# Mutating a helical minibinder against an FHA domain-containing protein

The target, an FHA domain-containing protein from Cytophagales (possibly one domain of it): MPEVLGWLIVHDEKTASQTFNLKKGLNTVGRISRKSPSDLMIQTEDRYMSRPHCTIEVKINKMGQVDYVLQDGARQPDGTRKKSQNGTFLNGQEPALHPSEQIYLKDGDTVQIGETKVVLKTYQMSESLQKAHRQVEGTDYTRTILSFN

The starting binder, 93 residues long: EPPETPPERRQREYYRLYDEFFRNFRGRFREALAERGLTEGDLSPEFLDAMQSTIARNRRALRQVLMNGTAEQRRQFRDALVALLMRILDAMQ

Structure prediction before any mutation:
């Protein structure tokens, strides 16, 4: 079983490309922060991205398949869950996820956090980071949701 | 306070529909268990895992029914999901 089971690739008009390894278990995702660090910290000036903003849980099911489960927000040290300020959007679609909603992601899905978009690439469909990058670089950017509270 | 925008209204309605769906789902699920003499506390970790996986596999379809479906379609989806879970439960014996 490879230690890296997939990648999140920042693929956004306004934010420089960045790539993060996905490992088994919880991977919190958010804007870079010393005080409230995420597992995967995006270097960005995107003020609408929370710290952390969402969580991707990578699980291996009983059939040996790898599942990538997206949920808005992250678990806090006190055991409660805190949702993002501005919501987590899937594939350019409103409305944002409900804070309790768990979505099993597919290879190539785009997740918007704040104004920044990241693409999930799975190990099974890509087999290498180089292939993952080529597939992402060949796609147009998805629509940015701008309906923040 | 400023007026709610159309996207904010759609977001609020989605939250309401999502919460309503799972409230009704839990109620129907408990009724189906009770018909079998069971409560939620009787459910094995194996069934709970299968249930979570089953619901998860249907989350994209649920999202579409919540966003775009009628009240009848949401009810039908709920009932189908409960029925599927009961078939899984019955098979595990």

The site centred on a target loop running from Glu94 to Lys106. From binder helix 1, Arg10, Gln11, Tyr14, Tyr15, Tyr18 and Asp19 met this loop, as did Ala56, Arg60, Arg63 and Met67 from helix 2. All structures and outcomes here were computed predictions, not experimental results. Each design was made from, and compared with, the best so far, called the reference.

1. Mutating tyrosine 15 to arginine, tyrosine 18 to tryptophan and alanine 56 to asparagine gave a large predicted loss in binding against the starting reference. Binder Arg15 lost the tyrosine's contact with target Pro99 and brought a like charge near target Lys83. Binder Trp18 lacked the hydrogen bond to the target Ser100 backbone. A new bond from binder Asn56 to target Gln102 apparently could not compensate.

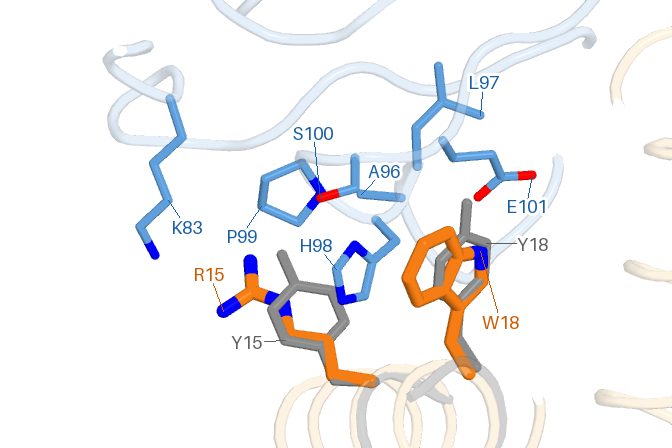
Tyrosine 18 to tryptophan and tyrosine 15 to arginine near target Lys83 and His98, with old side chains gray, new ones orange and target residues blue. Only one of the repeated predictions is pictured each time, with dashes for its possible hydrogen bonds; some don't hold up in repeat predictions, and the text doesn't count them.

2. With arginine 23 to alanine, serine 53 to aspartate and glutamine 73 to serine, the modelled complex strengthened. These positions, one on each binder helix, had no steady target contact before or after, so the contacts did not explain the gain. This design became the reference.

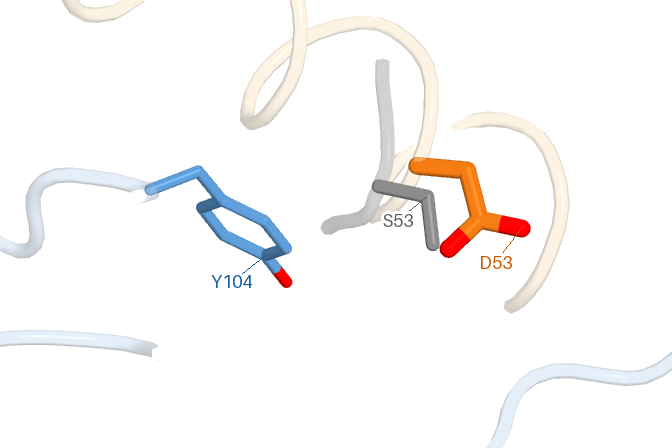
Serine 53 to aspartate near target Tyr104.

3. Arginine 12 to glutamate, tyrosine 15 to asparagine and glutamine 64 to glutamate were expected to weaken binding. Binder Tyr15 had lain against target His98 and Pro99, whereas the smaller asparagine reached only the histidine. Neither glutamate engaged the target, making the missing ring a plausible cause.

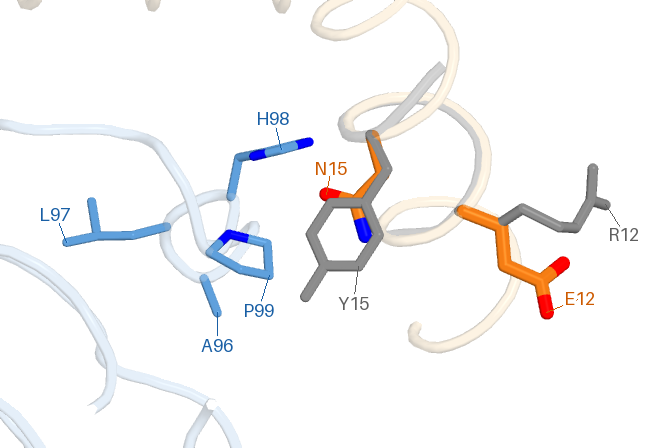
Tyrosine 15 to asparagine and arginine 12 to glutamate, with target His98 and Pro99.

4. As for arginine 10 to tryptophan, arginine 63 to tyrosine and glutamine 64 to arginine, predicted binding ended up far worse. Binder Arg10 and Arg63 had formed salt bridges with target Glu94 and Glu101, respectively. Their aromatic replacements touched target Pro95 but offered no positive charge, and binder Arg64 found no lasting partner. The binder also shifted on the target.

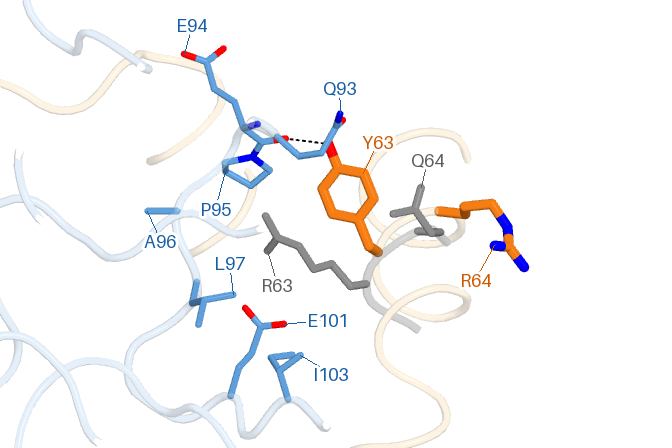
Arginine 63 to tyrosine and glutamine 64 to arginine, with target Glu94, Pro95 and Glu101.

5. The computed outcome for arginine 60 to asparagine and methionine 67 to leucine was a large loss. Binder Arg60 had hydrogen-bonded to the target Tyr104 backbone and paired with target Asp109. Asparagine, shorter and neutral, did neither. Binder Leu67 kept the contact with target Pro95 but lost target Gln93.

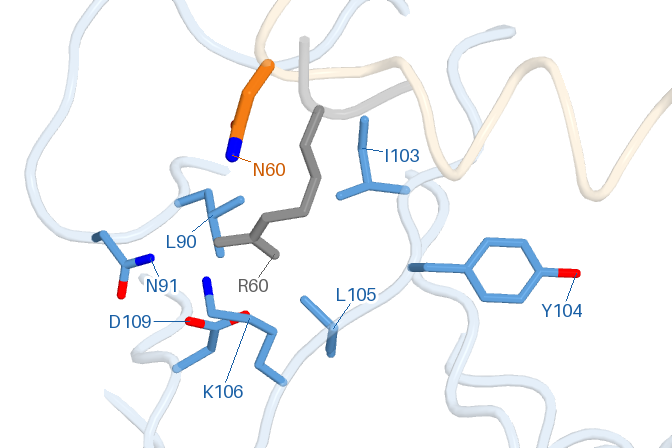
Arginine 60 to asparagine near target Tyr104 and Asp109.

6. Owing to arginine 10 to tyrosine and tyrosine 15 to threonine, the modelled complex weakened greatly. Binder Tyr10 rested against target Glu94 and Pro95 without the former salt bridge. Binder Thr15 only grazed target His98 and missed target Pro99. Helix 1 thus gave up both a charge pair and a broad packing surface.

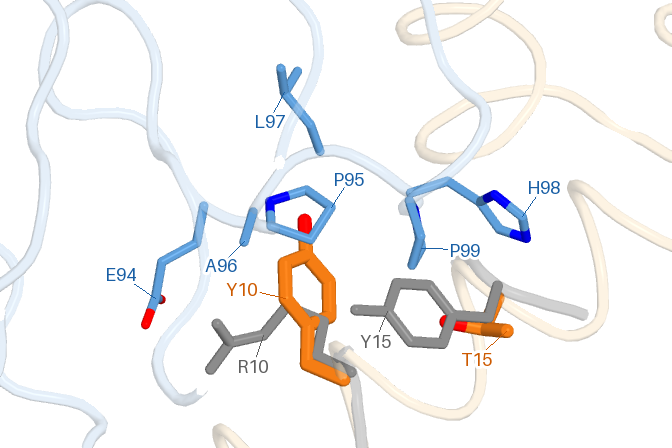
Arginine 10 to tyrosine and tyrosine 15 to threonine near target Glu94 and His98.

7. Arginine 60 to glutamine and methionine 67 to arginine were expected to weaken binding. Binder Gln60 kept the hydrogen bond to the target Tyr104 backbone but lost the salt bridge to target Asp109. Binder Arg67 added a bond to the target Glu94 backbone. These bonds may have made the loss milder than in design 5.

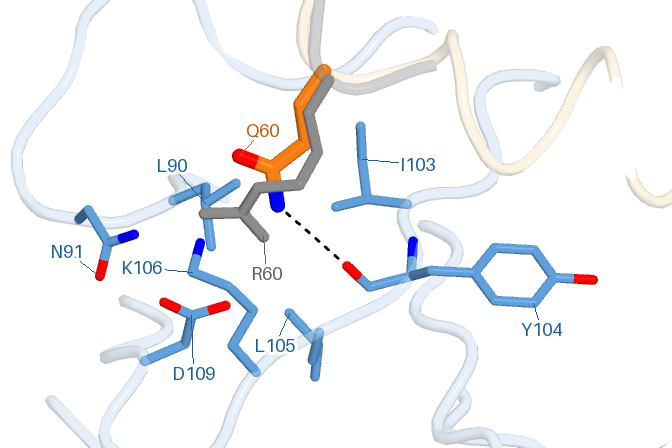
Arginine 60 to glutamine near target Ile103, Tyr104 and Asp109.

8. With aspartate 19 to serine and arginine 59 to phenylalanine, predicted binding ended up much worse. Binder Ser19 lost the aspartate's hydrogen bond to target His98. Binder Phe59 settled against target Glu101, Gln102 and Ile103, which the arginine had only brushed. The missing bond, or a rigid ring crowding the loop, could have been responsible.

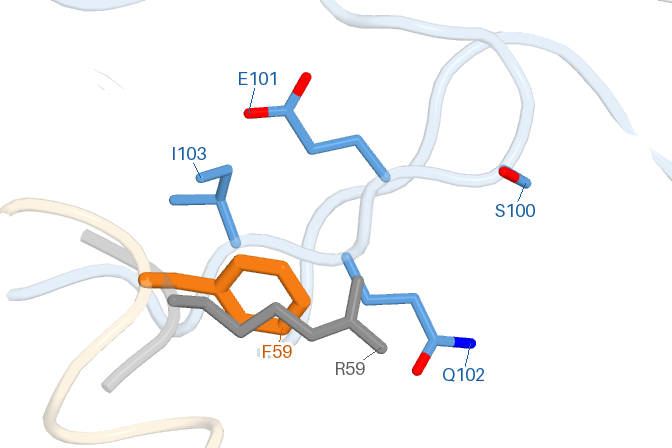
Arginine 59 to phenylalanine near target Glu101, Gln102 and Ile103.

9. Against the reference, tyrosine 14 to aspartate, arginine 57 to methionine and arginine 59 to glutamine gave a large predicted loss. Binder Tyr14 had hydrogen-bonded to target Glu101, which aspartate would tend to repel. The binder moved, and its Gln11 lost hold of target Pro95 and Ala96. Binder Met57 gained packing with target Tyr104, and binder Gln59 with target Glu101 and Ile103, apparently too little to compensate.

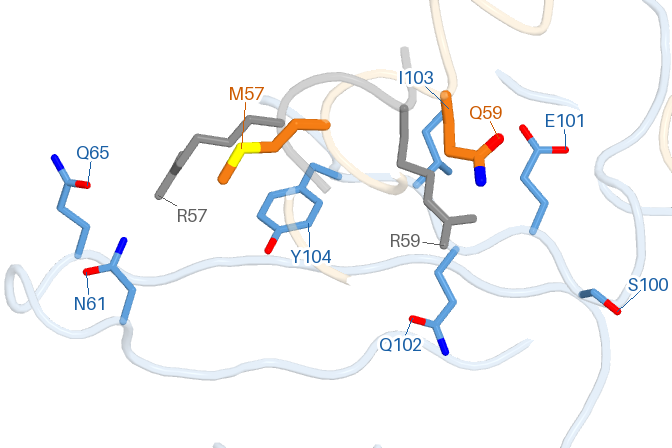
Arginine 59 to glutamine and arginine 57 to methionine near target Ile103 and Tyr104.

10. After tyrosine 18 to histidine and alanine 56 to tryptophan, the modelled complex weakened sharply. Binder His18 still met target His98 but lost target Ser100 and Glu101. Binder Trp56 spread across target Lys59, Val69, Gln102 and Tyr104. Extra contact on one helix therefore did not ensure a better design overall.

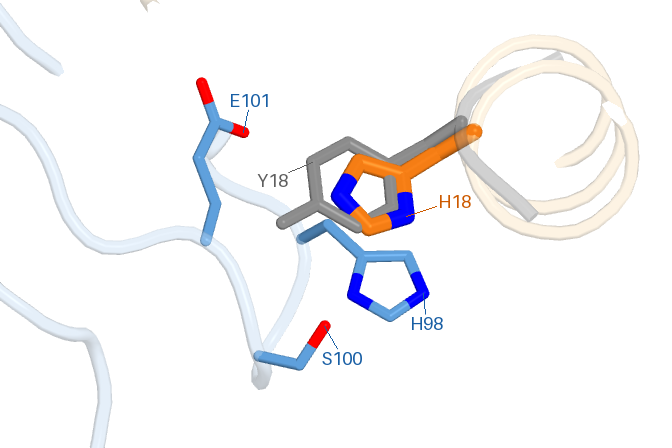
Tyrosine 18 to histidine near target His98, Ser100 and Glu101.

11. Tyrosine 18 to tryptophan, arginine 60 to glutamine and methionine 67 to arginine were expected to weaken binding greatly. Only binder Trp18 distinguished this from design 7, so the deeper loss pointed to that mutation. Lacking tyrosine's hydroxyl, it again made no bond to the target Ser100 backbone. Here binder Gln60 also lost its bond to target Tyr104.

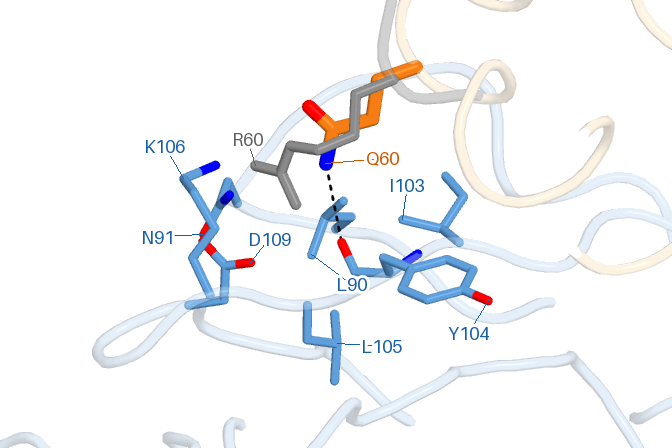
Arginine 60 to glutamine beside target Ile103 and Tyr104.

12. As for aspartate 19 to threonine and arginine 60 to tyrosine, computed binding ended up far worse. Binder Thr19, like serine earlier, made no hydrogen bond to target His98. Binder Tyr60 found target Leu90, Asn91 and Ile103, but gave up the arginine's bonds to target Tyr104 and Asp109.

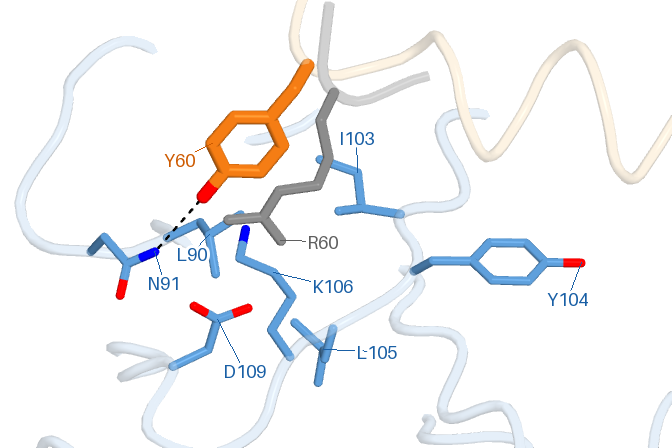
Arginine 60 to tyrosine near target Leu90, Asn91 and Ile103.

13. The predicted outcome for tyrosine 15 to isoleucine and arginine 57 to glutamate was a loss. Binder Ile15 touched target His98 but missed target Pro99, as had the earlier replacements. This suggested a need for the flat ring, since aromatics stack well against proline. Binder Arg57 had only skimmed the target, and glutamate made no stable contact.

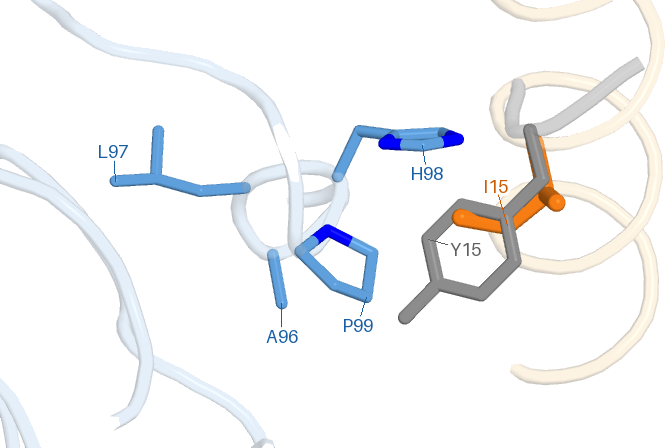
Tyrosine 15 to isoleucine near target His98 and Pro99.

14. Owing to arginine 59 to glycine and glutamine 64 to glutamate, the modelled complex strengthened. Neither position made more than glancing contact before or after. Elsewhere, binder Gln52 and Asp53 gained hydrogen bonds to target Gln102 and Tyr104, respectively. Binder Glu46 replaced binder Asp49 in pairing with target Lys62, and binder Tyr18 lost its bond to target Ser100. Removing bulk may have let helix 2 settle against the loop, though neither mutation was tested alone. This design became the reference.

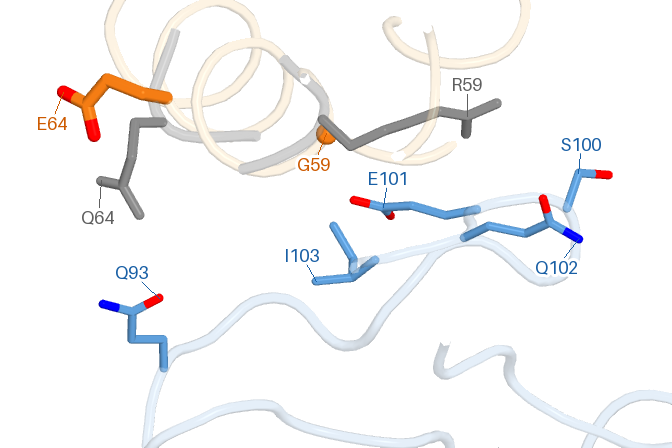
Arginine 59 to glycine and glutamine 64 to glutamate, with target Gln93, Gln102 and Ile103.

15. Glutamine 11 to phenylalanine, tyrosine 14 to asparagine and aspartate 19 to glutamine were expected to weaken binding severely. The original residues had hydrogen-bonded to the target's Ala96 backbone, Glu101 and His98, respectively. The mutated binder could not be placed reliably, so its contacts were unknown.

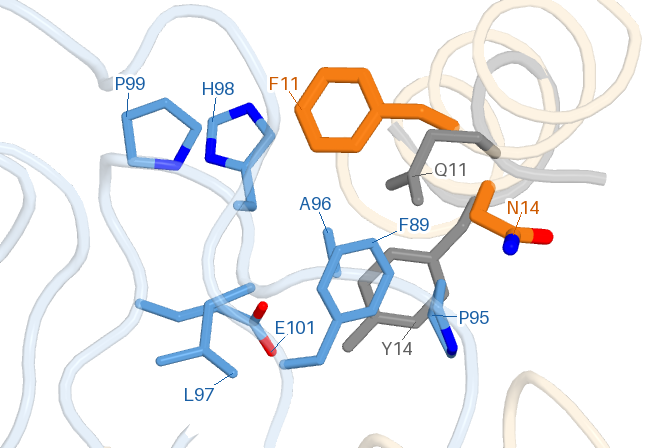
Glutamine 11 to phenylalanine and tyrosine 14 to asparagine, with target Pro95, Ala96 and Glu101.

Design 14 was the best overall, with far better predicted binding than the start. It carried arginine 23 to alanine, serine 53 to aspartate, arginine 59 to glycine, glutamine 64 to glutamate and glutamine 73 to serine.

Its sequence: EPPETPPERRQREYYRLYDEFFANFRGRFREALAERGLTEGDLSPEFLDAMQDTIARNGRALREVLMNGTAESRRQFRDALVALLMRILDAMQ

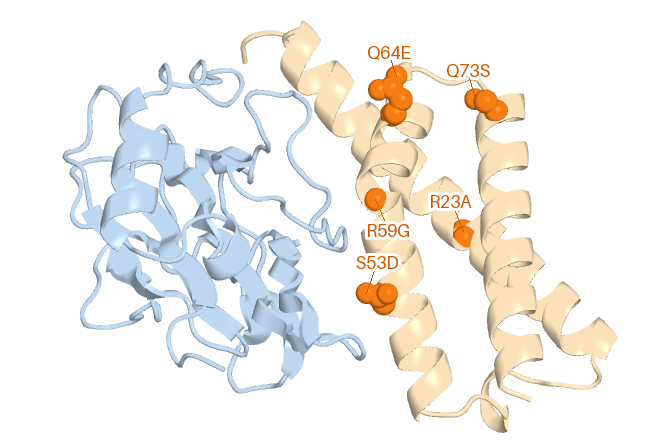
The final complex, with the target pale blue, the binder pale orange and side chains that differ from the start as orange spheres.

On binder helix 1, the predictions favored tyrosines at 14, 15 and 18, covering target Pro95, His98, Pro99 and Glu101. Binder Tyr18 also bonded to the target backbone, at Glu101 in the final design. Around these rings, they favored binder Arg10 for target Glu94, binder Gln11 for the target Ala96 backbone and binder Asp19 for target His98.

On helix 2, they favored long, positive arginines at 60 and 63, reaching target Asp109 and Glu101 while bonding to the loop's backbone. Glycine at 59 and aspartate at 53 accompanied the gains, though grouped mutations left individual credit uncertain. The predictions argued against replacing the three tyrosines, trading salt bridges for aromatic bulk, or giving up hydrogen bonds for more packing elsewhere.